# Editing a minibinder against dTDP-4-dehydrorhamnose 3,5-epimerase

The target is bacterial dTDP-4-dehydrorhamnose 3,5-epimerase.

Target sequence: MKITETFIQGLKVLEPKVFGDHRGWFMETYNEGTLKEAGIDIQFVQDNQSFSAAKGTLRGLHYQLNPNAQTKLVRCTKGAIFDVAVDIRKGSPTFGKWFGLELSAENKKQLLIPQGFAHGFMTVTDNVEVQYKVDNLYSPECDRGIIWNDSEIGIEWPLEITPILSEKDEKAPLLKDADNNFTYGEDK

Starting binder: MESLFEKLLKLAKELINEDDKNYRYGIAGKDEEELEDGKKLVTNVFAYKDENGELVAEQRQYIRQ

Predicted complex (target, then binder):
């Protein structure tokens, strides 16, 4: 497992070791022991999967409030996405900044998104499957959103098309108006 | 003192492998600075492989209130 720190504290890119032979390949996409040795001590409790048929499908930006905040370990198992995390920890030196990268079935990269981040992605191919692990169960009471095109966040989504959004994501508030109880320096 | 451009280029060199053929929208990030008139200069930086397979970085800038 290769672990690369981003310029946003706590936000990391994970790359599994891939073992190949004449049949194909094998990889450990998650190993608690390996991550704990690297200082990533997270107990994931729920796995989710989504399918998006059309290129340009956008899901996000999503988070859950404390006390049900979620760390997410995200991977794309079919097709490709542009995956984005936004630091929403009040007082963070990178508050309101974003980092995005392509996750795909081919590149096998994963994004580890700490609690205190908003998450979203846009599909860059048709027929995309995304899988992710979370460390807190879904909580409709704590579920929140931020509008995908908030100009103060300034995410540059790929494809230059009108995204396909759920009604909820289309009506999400701006970052400045969002319900947000995160404070930088509370984790660990 | 490293710029966002330099940081993202280093990340791209570490993350984008020589064999990655479909890495079109690589690594992107945002920085922001306040101008004298209270407006903000936003800089988005992208690092990716171009059509010749070479690792490049580009930036796009705009001004907001």
């Amino acid at each position: 497992m290769k672990i690369t720190e981003t310029f946003i504290q706590g936000l990391k890119v994970l790359e599994p070791k891939v073992f190949g032979d004449h049949r194909g390949w094998f990889m450990e996409t998650y190993n608690e022991g390996t991550l704990k040795e690297a200082g990533i001590d997270i107990q994931f409790v729920q796995d989710n999967q989504s399918f998006s048929a059309a290129k340009g499908t956008l899901r996000g930006l999503h988070y859950q409030l404390n006390p049900n905040a979620q760390t997410k370990l995200v991977r794309c198992t079919k097709g490709a996405i542009f995956d984005v995390a936004v630091d929403i920890r009040k007082g963070s030196p990178t508050f309101g900044k974003w980092f995005g990268l392509e996750l795909s079935a081919e590149n096998k990269k994963q994004l580890l998104i700490p609690q205190g981040f908003a998450h979203g992605f846009m599909t860059v191919t048709d027929n995309v499957e995304v899988q992710y692990k979370v460390d807190n169960l879904y909580s409709p009471e704590c579920d929140r959103g931020i509008i995908w095109n908030d100009s103060e966040i300034g995410i540059e989504w790929p494809l230059e098309i009108t995204p396909i959004l759920s009604e909820k994501d289309e009506k999400a508030p701006l970052l400045k108006d969002a319900d947000n109880n995160f404070t930088y320096g509370e984790d660990k | 003192m490293e710029s966002l451009f330099e940081k993202l280029l280093k990340l791209a060199k570490e993350l984008i492998n020589e064999d990655d053929k479909n890495y079109r929208y690589g690594i992107a990030g945002k920085d922001e600075e306040e101008l004298e008139d209270g407006k903000k200069l936003v800089t988005n930086v992208f690092a990716y492989k171009d059509e010749n397979g070479e690792l490049v970085a580009e930036q796009r800038q705009y001004i907001r209130q």

All structures and changes in binding described here are computed, not measured.

## L8V + L11V

Both leucines sit on the binder's helix, L8 against target F7 and L11 against target T6 and F99. One would expect this mutant to bind about as tightly as the starting design, which remains the template. The valines still reach F7 and F99, so the lost T6 contact may matter little.

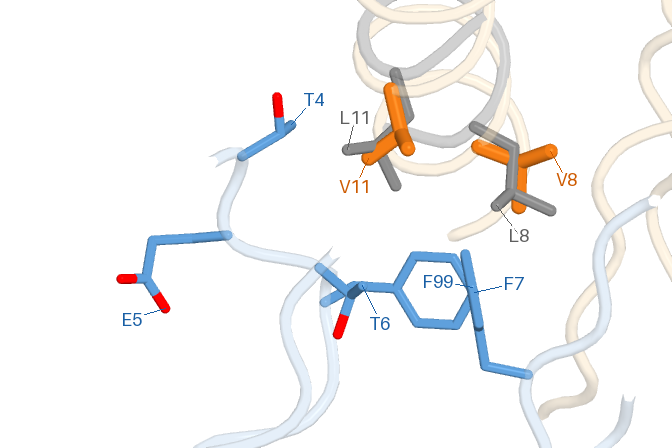
L8V and L11V near target T6, F7 and F99, with old side chains gray, new ones orange and target residues blue. Here and below, any dashes link polar atoms that lie close in one sampled model; the discussion ignores those that don't recur across predictions.

## N22F + A28Q + N44A

Loop residue N22 grazes target E102. On the binder's strands, A28 touches target W98 and shares a backbone hydrogen bond with G100, while N44 hydrogen-bonds to target E156. With these edits, predicted binding weakens. F22 gains contacts around target V124, but Q28 loses the backbone bond and A44 lets go of E156, losses that probably outweigh the gain.

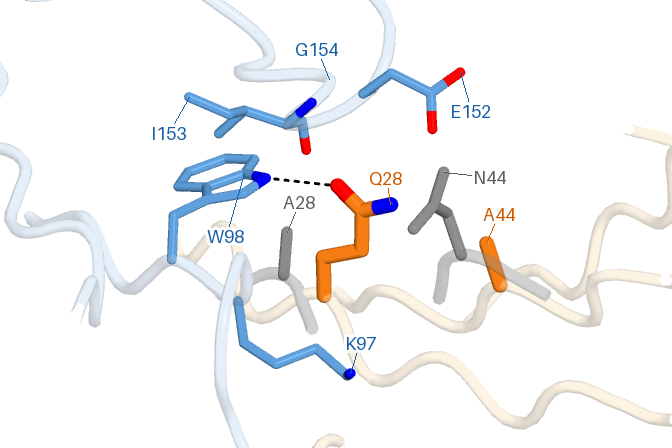
A28Q and N44A near target W98 and G154, with the old binder laid onto the new pose.

## K21I

K21, in the binder's loop, has no lasting contact with the target. With isoleucine there, the mutant is predicted to bind more readily, and it becomes the template. I21 only brushes target E102 and E106, but binder D19 and D20 now engage target N107, so the benefit may come from a better-seated loop.

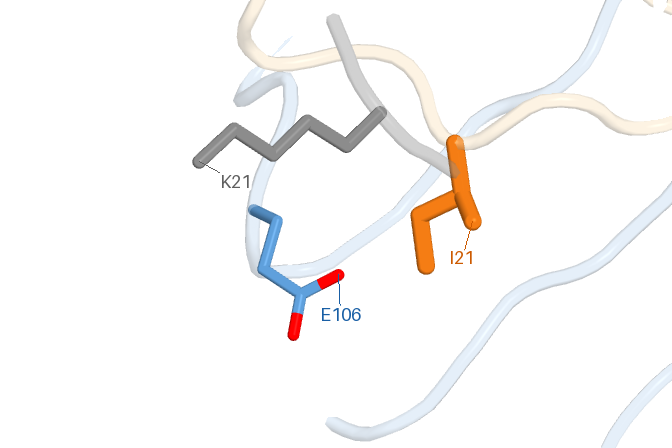
K21I beside target E106.

## N44V

On the binder's second strand, N44 hydrogen-bonds to target E156 and the backbone of G154. The computed effect of valine is strongly unfavorable, and no reliable pose emerges. Its side chain cannot make those bonds, which this template may depend on.

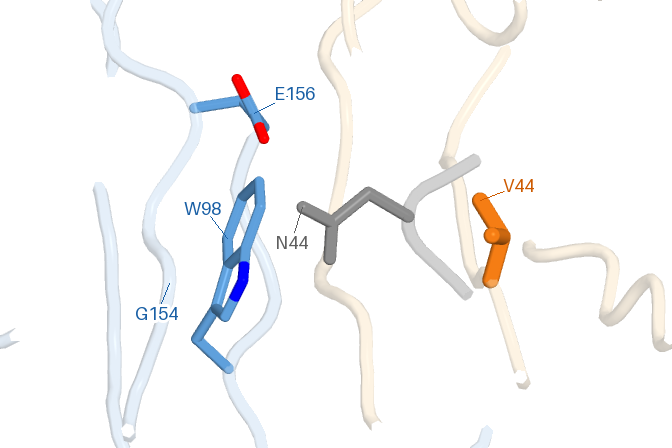
N44V near target W98, G154 and E156.

## L15P + K30E + R60K

Binder L15 rests on target T4 and V13, binder K30 bonds to the target backbone at G96, E152 and I153, and binder R60 pairs with target E156. Predicted binding is severely impaired, with no dependable placement. Proline could distort the helix, and glutamate cannot donate hydrogen bonds to carbonyls as lysine does, but no edit is isolated.

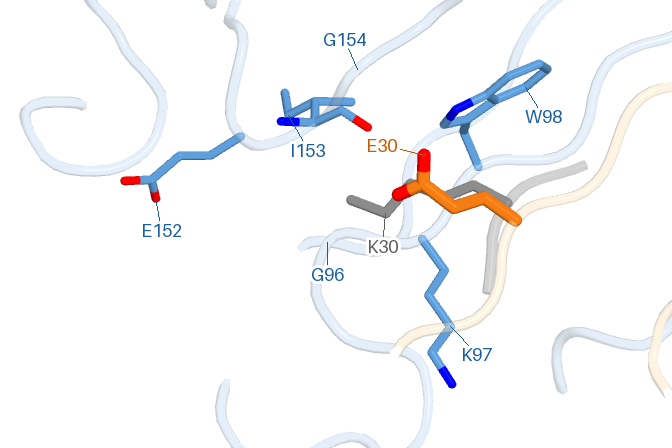
K30E laid onto the earlier pose, near target G96, E152 and I153.

## N44Q + R64K

Binder N44 bonds to target G154 and E156, while R64, on the third strand, forms a salt bridge with target E152. This mutant is expected to bind worse. K64 keeps the bridge but loses its packing, and Q44 only skims its partners, perhaps because the longer side chain misplaces the amide.

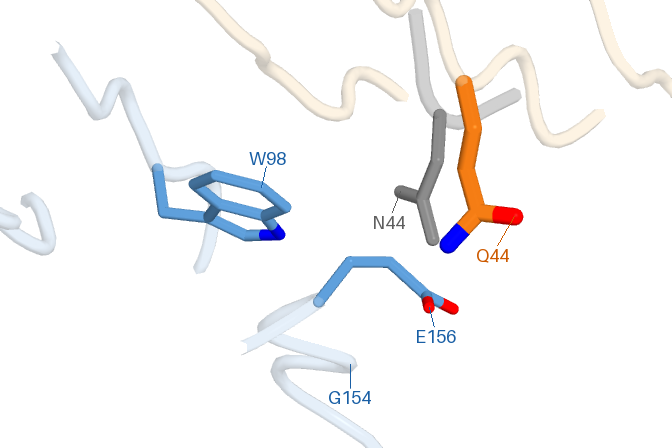
N44Q beside target W98, G154 and E156.

## L4Y + Y25E + F46M

Binder L4 touches target F7, loop residue Y25 lies against target F82, W157 and P158, and binder F46 leans on target E156. One would expect far weaker binding from this mutant, whose pose is uncertain. Putting a charge against the nonpolar patch under Y25 is a plausible cause, though the other edits may contribute.

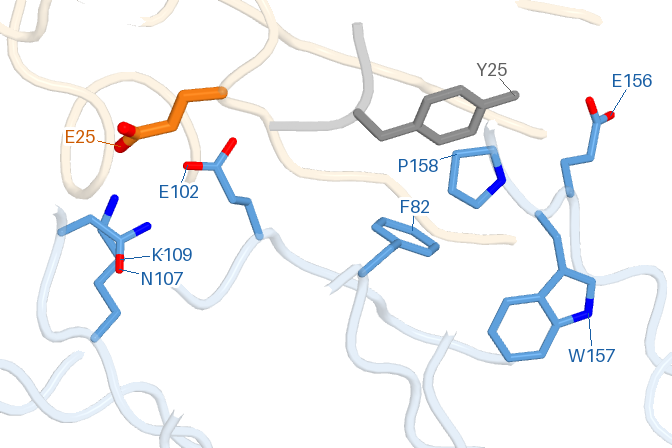
Y25E laid onto the earlier pose, near target F82, W157 and P158.

## A28S + N44V

The template's A28 sits against target F82 and W98, and its N44 bonds to target G154 and E156. Once both are edited, it becomes a much weaker binder in the prediction. S28 retains W98 but loses F82 and the backbone bond to target G100, while V44 touches E156 without hydrogen bonding. Both losses may count.

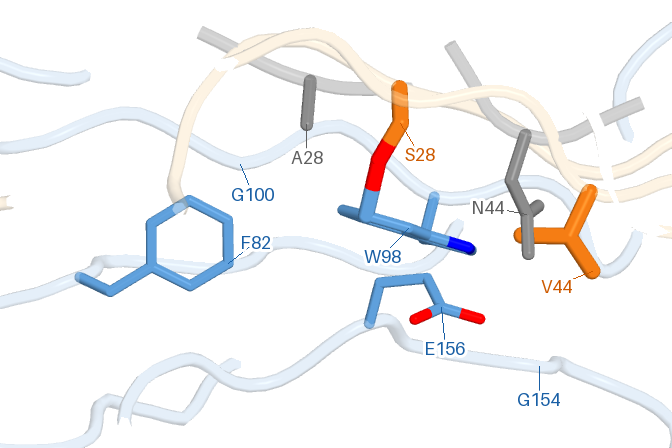
A28S and N44V near target F82, W98, G100 and E156.

## D20N + N44R

Binder D20 forms a salt bridge with target K109 and a hydrogen bond with N107, while binder N44 holds target G154 and E156. The mutant is modelled as binding far less readily and has no trustworthy pose. Neutralizing D20 would remove the bridge, and arginine may be too bulky despite the nearby acid.

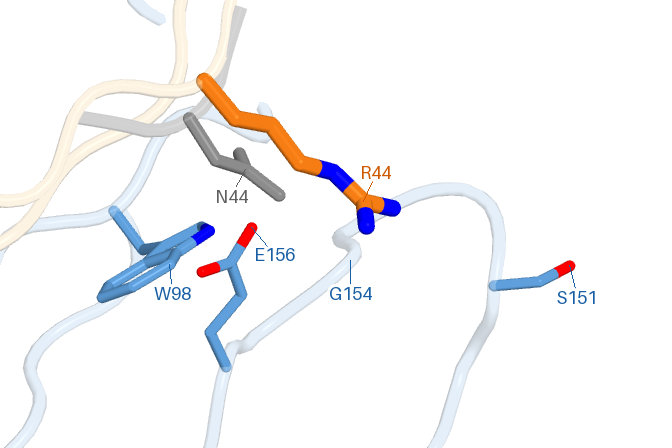
N44R near target W98, S151, G154 and E156.

## A28S

This edit adds a hydroxyl to binder A28, which contacts target F82 and W98. Its predicted effect is strongly unfavorable. Serine keeps W98 and the backbone bond to target G100 but loses F82, and binder L8 and D19 also shed contacts. A polar group may sit awkwardly beside these rings in this template.

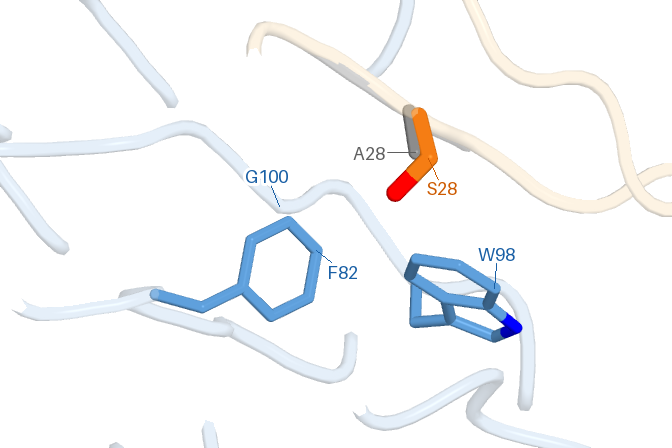
A28S beside target F82, W98 and G100.

## L4F + A28S

The same serine now comes with an edit at binder L4, which lies against target F7. Predicted binding is greatly improved, and this mutant becomes the template. Since serine alone does badly, L4F accounts for the turnaround. F4 still meets F7, and ring-on-ring packing may anchor the helix better, although the contacts hardly explain so large a change.

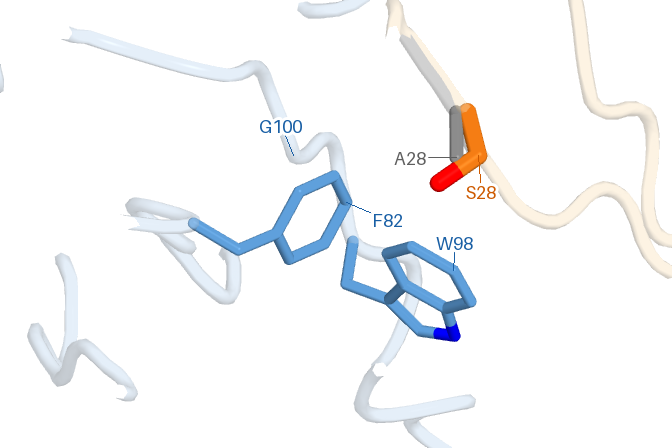
A28S in the double mutant, with target F82, W98 and G100.

## Y23W + I27V + G29A

Loop residue Y23 rests on target E102 and K109. On the binder's first strand, I27 covers target F99 and L101, and G29 grazes target F7, W98 and F99. This mutant is predicted to bind much worse. A29 meets F7, but W23 finds no stable partner, V27 loses L101, and binder K30 loses hydrogen bonds to target G96 and W98. Both loop and strand seem to loosen.

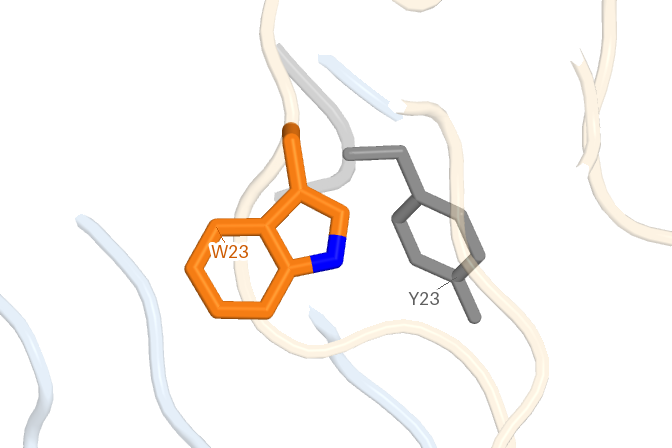
Y23W, with the old binder laid onto the new pose and no target residue close enough to draw.

## F4L + N17Q

Binder F4 contacts target F7, and loop residue N17 just reaches target E15. One would expect this mutant to bind far more weakly, and it cannot be placed reliably. Restoring leucine recreates the unfavorable pairing of L4 with S28, which probably explains much of the drop, though N17Q may add to it.

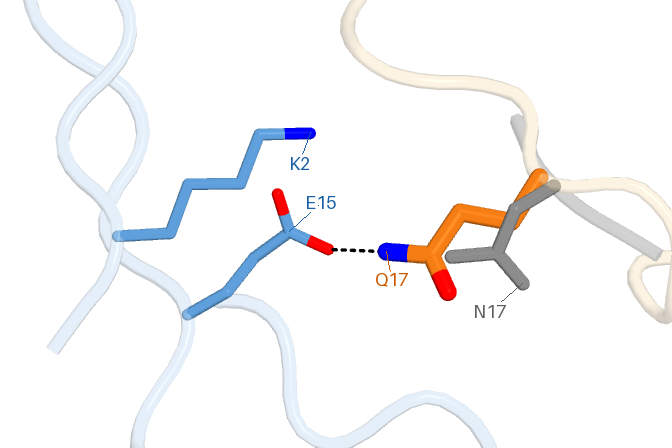
N17Q near target K2 and E15.

## Y23K

Binder Y23 lies across target E102 and K109. Once lysine replaces it, the design becomes a much weaker predicted binder. K23 keeps E102 but loses K109, suggesting that a ring suits this spot better than a positive charge next to the target's lysine.

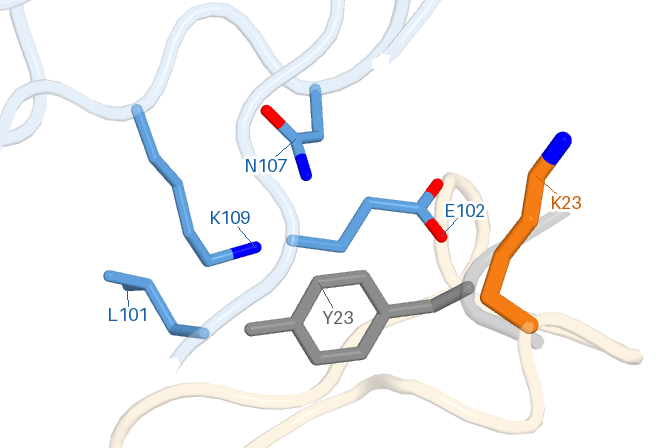
Y23K near target E102, N107 and K109.

## L8A + L15V

On the binder's helix, L8 touches target F7 and L15 touches target T4 and V13. The mutant is computed to bind far less readily. V15 keeps its partners, but A8 no longer reaches F7, and binder I27 slips off target L101. Valine at position 8 still reaches F7 in the first mutant, so alanine may be too short, though L15V could share the blame.

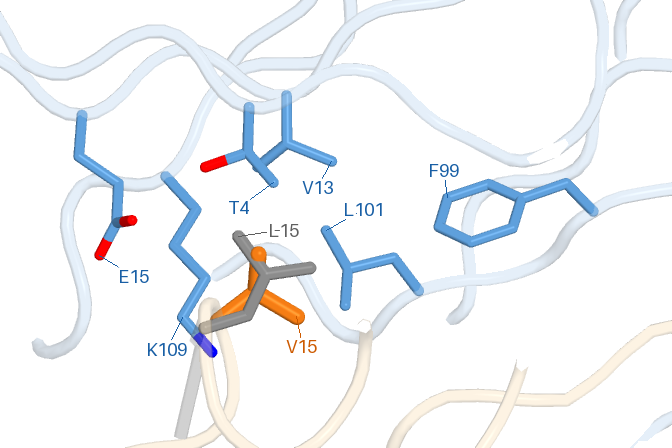
L15V near target T4, V13 and K109.

## N17A + R24K + N44V

In the binder's loop, N17 brushes target E15 and the R24 backbone bonds to target E102, while strand residue N44 hydrogen-bonds to target E156. The predicted effect is favorable, and these edits are kept. A17 makes no lasting contact, K24 retains the backbone bond, and V44 nestles against target W98 and E156. Binder Y23 gains a hydrogen bond to target K109 as D20 loses its bridge there.

Packing on W98 may compensate for valine's missing hydrogen bond. However, N44V alone does badly on an earlier template, so its effect appears to depend on context, and no single edit can take the credit.

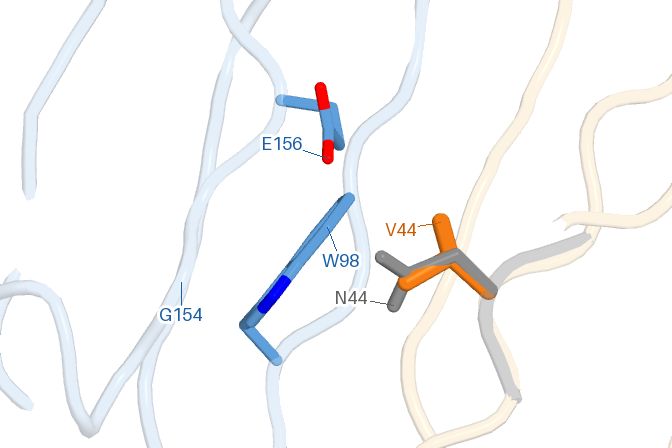
N44V in the triple mutant, with target W98, G154 and E156.

## L4F + N17A + K21I + R24K + A28S + N44V

This last mutant is the best overall, with a confidently modelled interface and far better predicted binding than the start.

Final binder: MESFFEKLLKLAKELIAEDDINYKYGISGKDEEELEDGKKLVTVVFAYKDENGELVAEQRQYIRQ

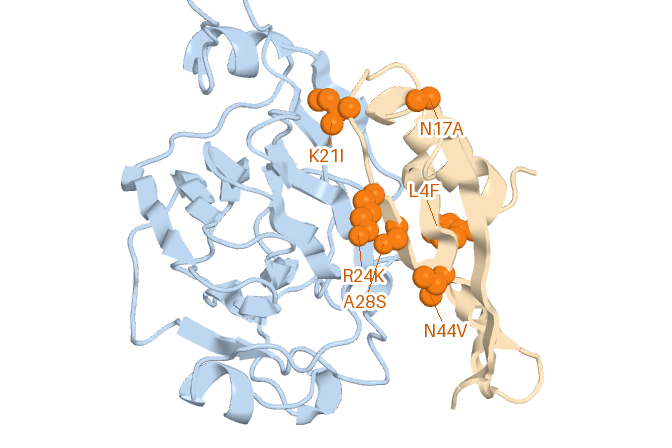
The final complex, with the target pale blue, the binder pale orange and side chains that differ from the start as orange spheres.

## What the target wants

The predictions favor a helix with substantial nonpolar side chains: phenylalanine at binder position 4 against target F7, backed by L8, L11 and L15. Valines at 8 and 11 are tolerated in the starting design.

Binder G26, S28 and K30 pair their backbones with target E102, G100 and W98, while binder I27 covers target F99 and L101. Position 28 appears to need a small residue, with serine faring well only alongside F4. In the loop, the predictions favor isoleucine at 21, tyrosine at 23 against target K109, and tyrosine at 25 against target F82 and P158.

The best design also keeps K30 for bonding to the target backbone, and F46 and R60 against target E156. Position 44 takes asparagine or, in the final context, valine, while mutants with alanine, glutamine or arginine there all fare worse.

The predictions argue against lysine at 23 and, less directly because the edits come in groups, against proline at 15, alanine at 8, tryptophan at 23 and glutamate at 25 or 30.